Antibody replacements at the surface of a DUF370 protein

The target, a DUF370 domain-containing protein from Bacillaceae: MYVHAGEDMMIRSNEIIAILERETVEYSQEIQKFLQHKEDLIINLSNGDFKSLIITQPHIYFSPIASSTLKKRLLDMKDHELMI

The starting antibody Fv: VH: QLQLQESGPGLVKPSETLTLTCTVSGGSISSSRNQWVWIRQPPGKGLEWIGHIYYDGTAFYNPSLKSRVTVSVDTSKNQFSLKLNSVAATDTALYYCARVEIEYLSVYKAIWGQGTLVTVSS VL: QSALTQPASVSGSPGQSITISCTGTSSDVRRYGYVSWYQQHPGKAPELMIYKDSKRPSGVSDRFSGSKSGNTASLTISGLQAEDEADYYCSSLRLFWTGVFGGGTKLTVL

Co-folded model of the target and the binder:
Amino acid sequence: MYVHAGEDMMIRSNEIIAILERETVEYSQEIQKFLQHKEDLIINLSNGDFKSLIITQPHIYFSPIASSTLKKRLLDMKDHELMI
Amino acid sequence: QLQLQESGPGLVKPSETLTLTCTVSGGSISSSRNQWVWIRQPPGKGLEWIGHIYYDGTAFYNPSLKSRVTVSVDTSKNQFSLKLNSVAATDTALYYCARVEIEYLSVYKAIWGQGTLVTVSS
Amino acid sequence: QSALTQPASVSGSPGQSITISCTGTSSDVRRYGYVSWYQQHPGKAPELMIYKDSKRPSGVSDRFSGSKSGNTASLTISGLQAEDEADYYCSSLRLFWTGVFGGGTKLTVL
Repeated sequence: MYVHAGEDMMIRSNEIIAILERETVEYSQEIQKFLQHKEDLIINLSNGDFKSLIITQPHIYFSPIASSTLKKRLLDMKDHELMI
Repeated sequence: QLQLQESGPGLVKPSETLTLTCTVSGGSISSSRNQWVWIRQPPGKGLEWIGHIYYDGTAFYNPSLKSRVTVSVDTSKNQFSLKLNSVAATDTALYYCARVEIEYLSVYKAIWGQGTLVTVSS
Repeated sequence: QSALTQPASVSGSPGQSITISCTGTSSDVRRYGYVSWYQQHPGKAPELMIYKDSKRPSGVSDRFSGSKSGNTASLTISGLQAEDEADYYCSSLRLFWTGVFGGGTKLTVL
């Protein structure tokens, strides 16, 4: 199952490891070091003002969509699947 | 009101280590939004970002210089420093320190020191 | 080689408008975000003129404007004045925290 993460990008929901808020990335030098190490796996779906970081295997997405919105979409998808 | 001043030797011999210190006045080294930056400019050439450090001592470096460069911070003296190993003539430059404030993924304020010329010569 | 490419020089006459370009030679600029512009007069430290592609810091004349389209950022100076003669650098934050400078552009006012 897929969640829309910005632009035309759909991400397989079971590949999502974590969703971080922009502020967590901006204020955490540990996260910044991690991202520097994974530079080649980063896909930027924003136009300079990302709102969430979506960690998957293998890619890391800078998404223009808020982390709360993405989490809600994932819950709504799971509820829809269970009802069908 | 915040001021930054570079200090250190003006002349360094090839293969030696260049050490520069930036003294901060009119403010303190604090906040995870502030980068404390070293930049250099060879005579007649462009700006080169060397590295930056945060108040907690976490540092980031230009990949082309990473093997030779160390940046450190001493919050008790309100200073941060650059150490560049194994210098060569190509390291001759005007060296600046700066405080860069970042908000919403962009530099939005920058305060630069006056710069100090370092010549690498026998 | 800089990842941000600028023309080596541009020139204009007083009162004219000129534009300085800054083009990413890789995905770094476009991939990682906002462009800033710095002005540097001879013997002086650089001064931030534009940030966040198009924002002016307090105290910067509205004759200076910035824009970005695709992989190219532009600094436009309208109503060119003799005091605008300086070196201009574009800059970006790689991965949103590590600075990168363009090669610089010398503006001559004729």

The site spans a helical stretch from target R22 to E39, with a neighboring loop and strands. At the start, the heavy chain mainly meets target R22, E26, Y27, Q29, Q32 and K33, while the light chain reaches target L35, E39, G48, F50 and F62. Numbering is sequential along each chain. All structures and binding effects here are computed, and only experiments could confirm them.

What happens with heavy-chain E103D and L105F plus light-chain R31S? E103 grazes target E26, L105 rests against target R22, E26 and F50, and R31 hydrogen-bonds to the backbone of target E39. Predicted affinity is lower, so the starting antibody remains the working design. The variant cannot be placed reliably, leaving the cause open.

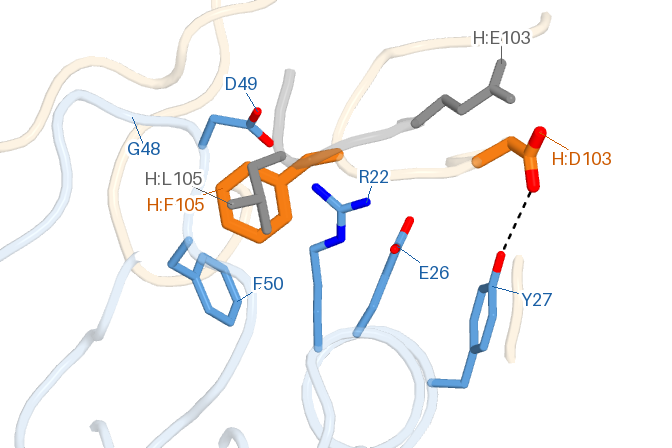
Heavy-chain L105F and E103D near target R22, E26 and F50, with old side chains gray, new ones orange and target residues blue. Here and below, any dashes link polar atoms that lie close in one sampled model; the text follows the consensus of the predictions, so the two can differ.

What about heavy-chain Q35R with light-chain D28G and Y32F? Only Y32 reaches the target, brushing its N44. Predicted affinity is higher, and this becomes the working design. None of the new residues makes steady contact, but the antibody shifts: heavy-chain Y104 and L105 meet target D49 and F62 respectively, and light-chain V29 meets target I43. Heavy-chain L105 leaves target E26, and light-chain R31 loses its bond to target E39. The benefit is probably indirect, through loop positioning.

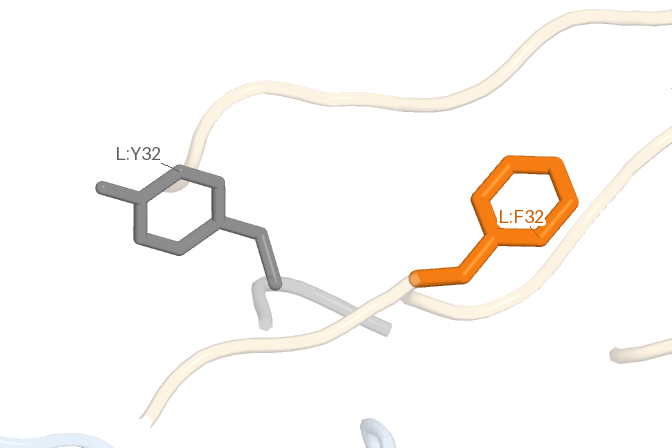
Light-chain Y32F, with the old antibody laid onto the new pose and no target residue close enough to draw.

How do heavy-chain D56S and light-chain L95G and G99L fare? D56 skims target Q29, L95 lies against target I42 and F62, and G99 has no steady partner. The variant has lower predicted affinity. S56 still skims Q29, but G95 loses its contacts, and light-chain W97 loses a hydrogen bond to target E39. Removing the leucine probably uncovers a hydrophobic patch.

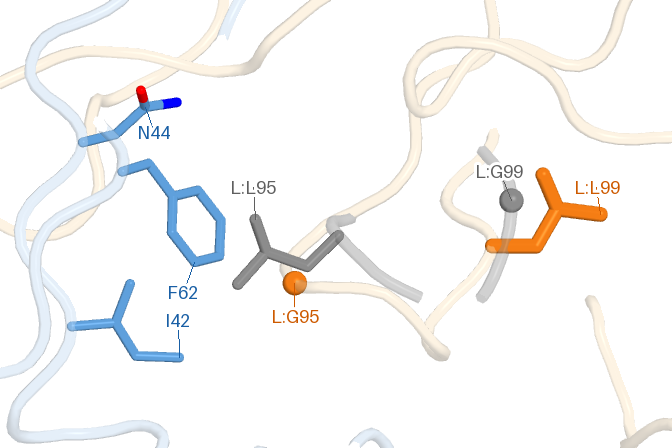
Light-chain L95G and G99L with target I42, N44 and F62.

What follows from heavy-chain Y55D and K109S with light-chain T98K? None of the old residues holds steady contact. Predicted affinity comes out lower. K98 only grazes target E39, while light-chain W97 loses its bond there, and packing against target D49 and I43 is lost. These positions may help arrange the contacting loops.

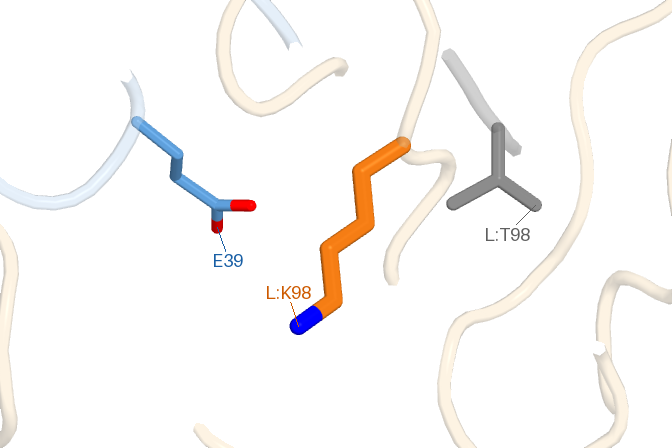
Light-chain T98K beside target E39.

What do heavy-chain Y54N and E103F with light-chain R30Q do? Y54 rests on target Q29 and hydrogen-bonds to target Q32, E103 brushes target E26, and R30 has no steady contact. Predicted affinity is much lower. No dependable pose emerges, so loss of the tyrosine's reach is only one possible cause.

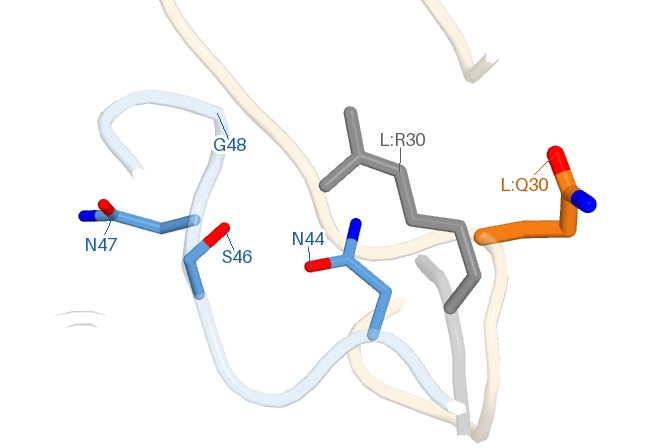
Light-chain R30Q near target N44, S46, N47 and G48.

How about heavy-chain N34D and D56S with light-chain K55N? Only D56 touches the target, lightly, at its Q29. This variant has higher predicted affinity and is carried forward. The replaced positions gain no contacts, but heavy-chain R33 forms a salt bridge with target E26, and heavy-chain Y104 hydrogen-bonds to target R22. The loops may settle differently, though no single replacement can be credited.

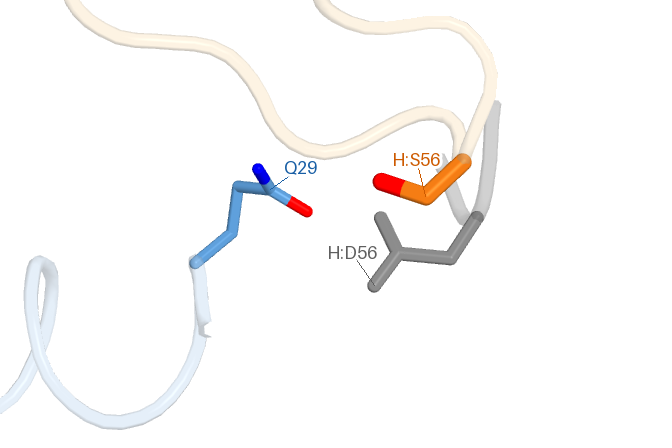
Heavy-chain D56S beside target Q29.

What comes of light-chain V29M, R31K and R94Q? V29 skims target I43 and N44. R31 lies along target E7, N44 and S46, pairing with E7's charge, and R94 forms a salt bridge with target E39. Predicted affinity is lower. M29 gains packing on I43 and a backbone hydrogen bond with N44, and K31 keeps only the salt bridge. Neutral Q94 loses E39, which, with contacts lost elsewhere, may outweigh the gains.

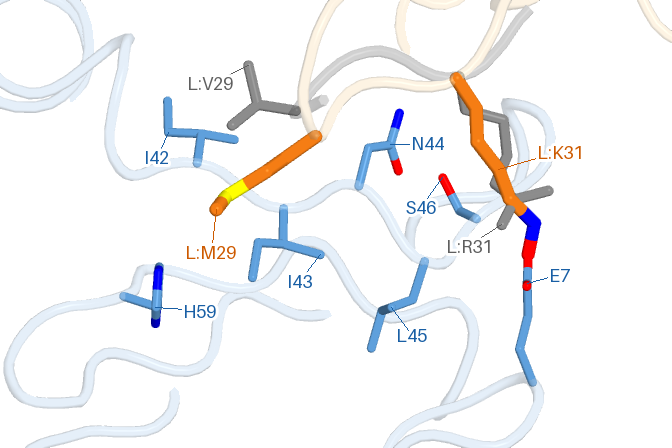
Light-chain R31K and V29M near target E7, I43, N44 and S46.

What if the heavy chain takes R33G, L105F and V107I? R33 engages target E26 and Y27, L105 covers target G48 and F50, and V107 has no steady contact. Far lower predicted affinity results. F105 meets target R22, V25, E26 and F50, but G33 holds nothing, and heavy-chain Y104 loses its bond to R22 and its packing on target D49. Both the missing arginine and the bulkier ring could contribute.

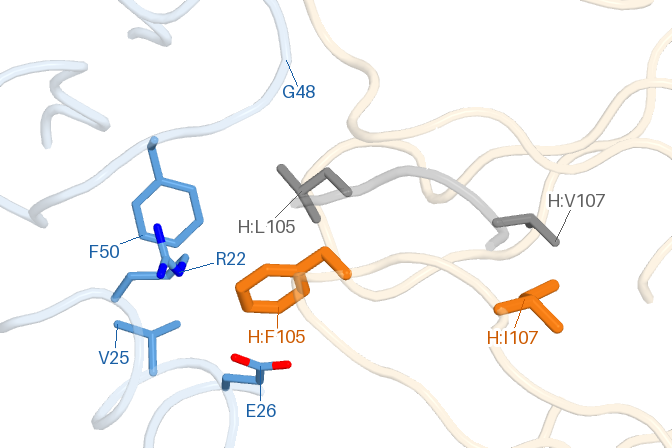
Heavy-chain L105F and V107I with target R22, V25, E26, G48 and F50.

How do light-chain R30H, F32S and W97Q compare? R30 and F32 brush target E39 and N47 respectively, while W97 nestles against target L35, Q36, E39 and I42 and hydrogen-bonds to E39. Predicted affinity is much lower. The new pose is uncertain, but glutamine plausibly cannot replace tryptophan's broad nonpolar face.

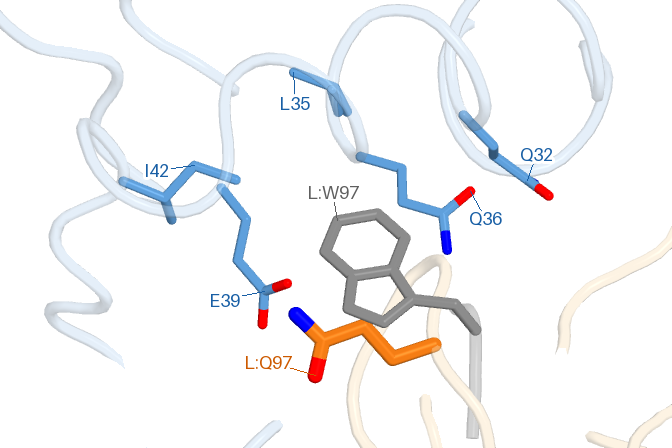
Light-chain W97Q laid onto the earlier pose, near target L35, Q36, E39 and I42.

What is the effect of light-chain V29G, R94A and L95G? V29 grazes target I43 and N44, R94 pairs with target E39, and L95 covers target I42 and F62. The result is far lower predicted affinity. G29 keeps faint contacts, A94 and G95 keep none, and light-chain W97 loses its bond to E39. Shortening these side chains probably costs both charge pairing and hydrophobic burial.

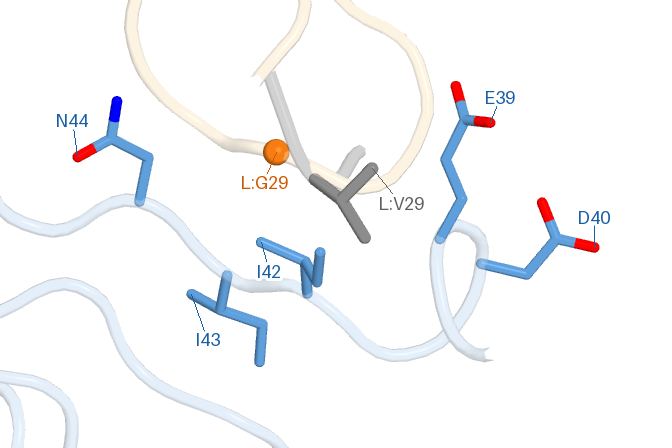
Light-chain V29G near target I42, I43 and N44.

Where do heavy-chain R33G, T58N and Y104E lead? R33 meets target E26 and Y27, T58 target Q29 and K33, and Y104 target R22 and D49. Predicted affinity ends up much lower. Without a trustworthy pose the reason is speculative, though a glutamate near D49 could be repelled.

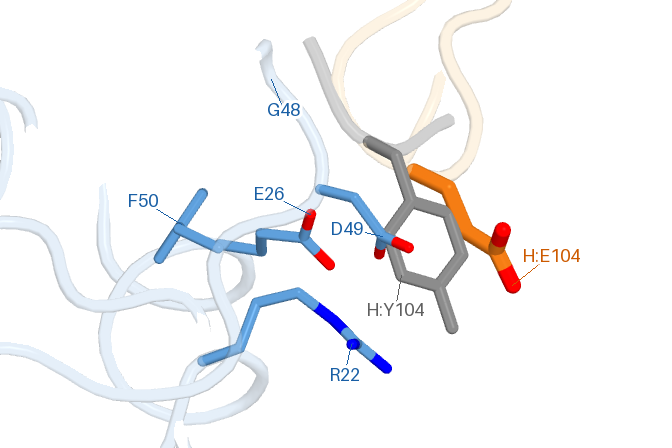
Heavy-chain Y104E laid onto the earlier pose, near target R22, E26 and D49.

What about heavy-chain T58M with light-chain V29F and W97D? T58 rests on target Q29 and K33, V29 skims target I43 and N44, and W97 spans target L35, Q36, E39 and I42. Again predicted affinity is far lower. The contacts cannot be assigned, but aspartate would remove the ring and bring negative charge toward E39.

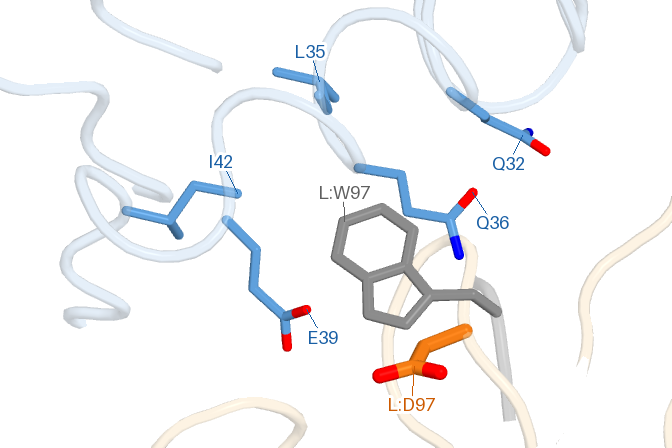
Light-chain W97D laid onto the earlier pose, near target L35, E39 and I42.

How do heavy-chain T58H and light-chain Y34S and W97Y fare? T58 touches target Q29 and K33, Y34 lines target N47 to D49, and W97 covers target L35, Q36, E39 and I42. The variant has much lower predicted affinity. H58 keeps only Q29, and S34 leaves the loop. Y97 retains Q36 and the E39 hydrogen bond but misses L35 and I42, suggesting that this bond cannot offset the combined loss of packing.

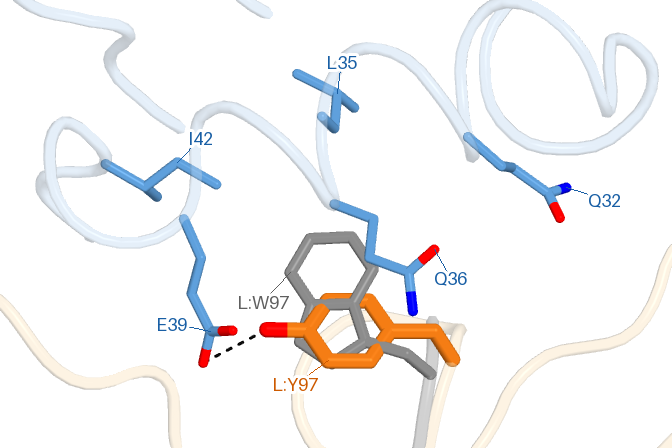
Light-chain W97Y with target L35, Q36, E39 and I42.

What happens with heavy-chain Y54D and light-chain R31Y and F96L? Y54 rests on target Q29, R31 pairs with target E7, and F96 sits among target V25, E26, Q32, L35, F50 and F62. Predicted affinity is far lower. Leucine may underfill that partly aromatic pocket, but there is no reliable pose to show it.

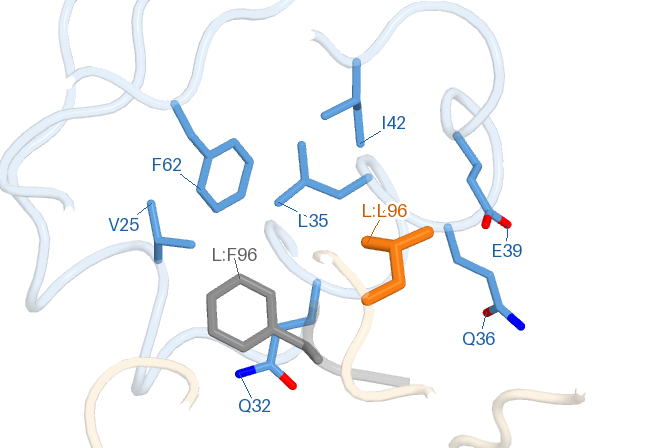
Light-chain F96L near target V25, Q32, L35 and F62.

What do heavy-chain S32Y and L105Y with light-chain L95K bring? S32 has a backbone hydrogen bond to target Q29, L105 touches target G48 and F50, and L95 covers target I42 and F62. They give much lower predicted affinity. Y32 meets target Y27, Y105 keeps F50 and bonds through its backbone to target E26, and K95 pairs with target E39. That salt bridge seemingly cannot repay leaving the hydrophobic patch and disturbing heavy-chain Y104.

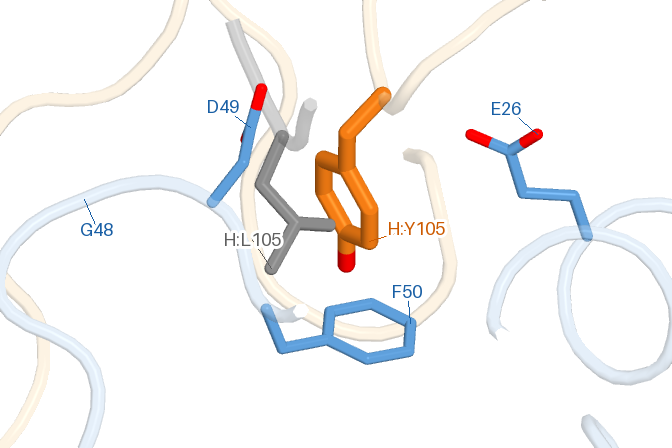
Heavy-chain L105Y with target E26, G48, D49 and F50.

What if the light chain takes R30K, Y34Q and W97S? R30 brushes target E39, Y34 follows target N47 to D49, and W97 lies on target L35, Q36, E39 and I42. Predicted affinity is much lower. The placement is unresolved, though exchanging two contacting rings for smaller polar groups is a plausible cause.

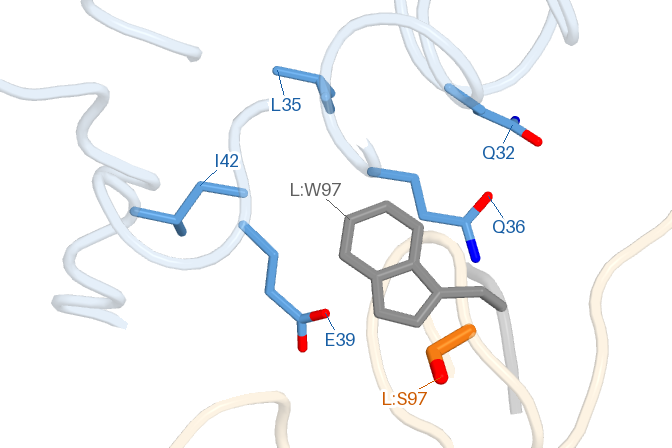
Light-chain W97S laid onto the earlier pose, near target L35, E39 and I42.

How about heavy-chain Y104W with light-chain G33T and L95Y? Y104 rests on target R22 and D49 and hydrogen-bonds to R22, G33 grazes target N47, and L95 covers target I42 and F62. Predicted affinity is higher, and all three enter the working design. W104 keeps the packing without the bond, T33 meets target G48, and Y95 adds target N44 to its patch. Broader packing may outweigh the lost bond and the loss of heavy-chain R33's salt bridge.

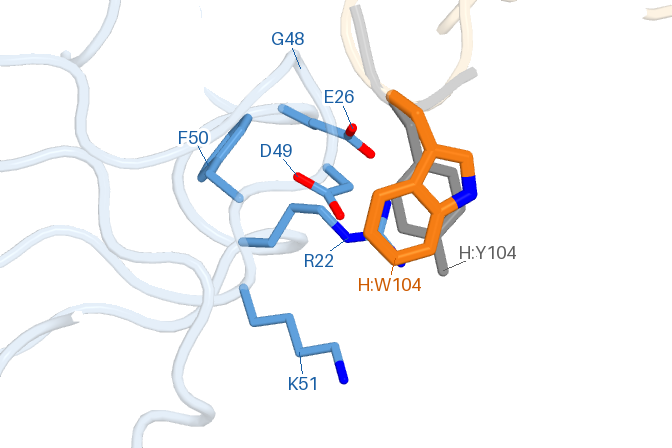
Heavy-chain Y104W near target R22, E26 and D49.

What follows from heavy-chain W104Y with light-chain Y95G and T98K? W104 touches target R22 and D49, Y95 spans target I42, N44 and F62, and T98 has no steady partner. Predicted affinity is lower, and the working design stays. Y104 trades D49 for a backbone hydrogen bond to target E26, K98 forms a salt bridge with target E39, and G95 only skims the patch. Lost packing again seems to matter more than added polar contacts.

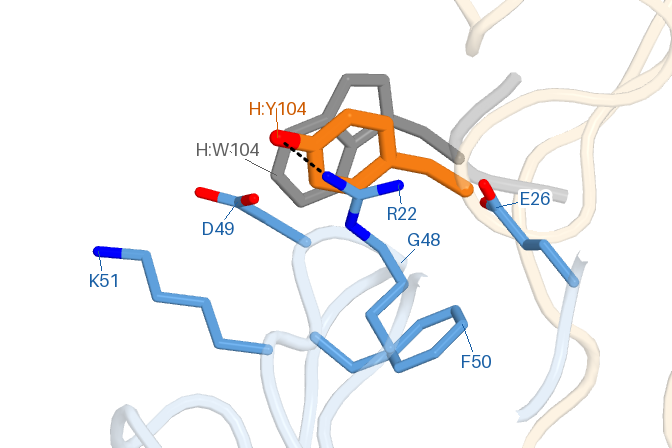
Heavy-chain W104Y near target R22, E26 and D49.

Which design is best overall? It carries heavy-chain N34D, Q35R, D56S and Y104W with light-chain D28G, Y32F, G33T, K55N and L95Y. Its predicted affinity is far higher than the starting antibody's, and its interface is modelled with moderate confidence.

Its sequences: VH: QLQLQESGPGLVKPSETLTLTCTVSGGSISSSRDRWVWIRQPPGKGLEWIGHIYYSGTAFYNPSLKSRVTVSVDTSKNQFSLKLNSVAATDTALYYCARVEIEWLSVYKAIWGQGTLVTVSS VL: QSALTQPASVSGSPGQSITISCTGTSSGVRRFTYVSWYQQHPGKAPELMIYKDSNRPSGVSDRFSGSKSGNTASLTISGLQAEDEADYYCSSLRYFWTGVFGGGTKLTVL

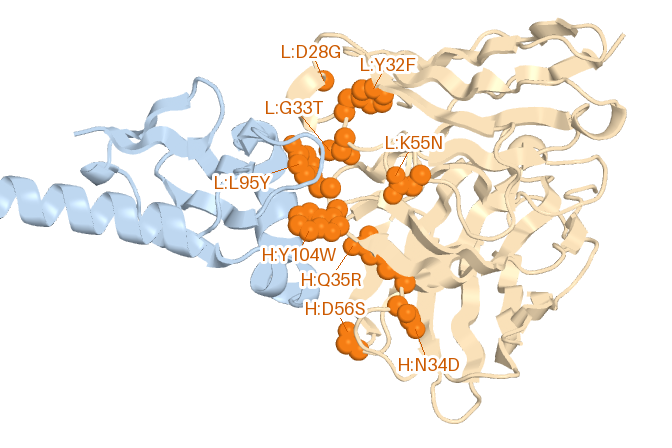
The whole final complex, with the target pale blue, the antibody pale orange and side chains that differ from the start as orange spheres.

What does this target want from a binder? Replacements come in groups here, so preferences at single positions are inferences. The predictions favor an aromatic light-chain core: Y95 over target I42, N44 and F62, F96 against target V25, F50 and F62, and W97 covering target L35 and I42 while hydrogen-bonding to target E39. Beside it, they favor positive light-chain R94 opposite E39 and aromatic light-chain Y34 along target N47 to D49.

On the heavy chain, they favor a large ring at 104 against target R22 and D49, leucine at 105 beside target F50, R33 on target Y27, and Y54 and T58 around target Q29. They disfavor variants with glycine or lysine at light-chain 95, smaller residues at light-chain 34, 94, 96 or 97, or rings at heavy-chain 105, and they do not reward new salt bridges gained at the expense of hydrophobic packing.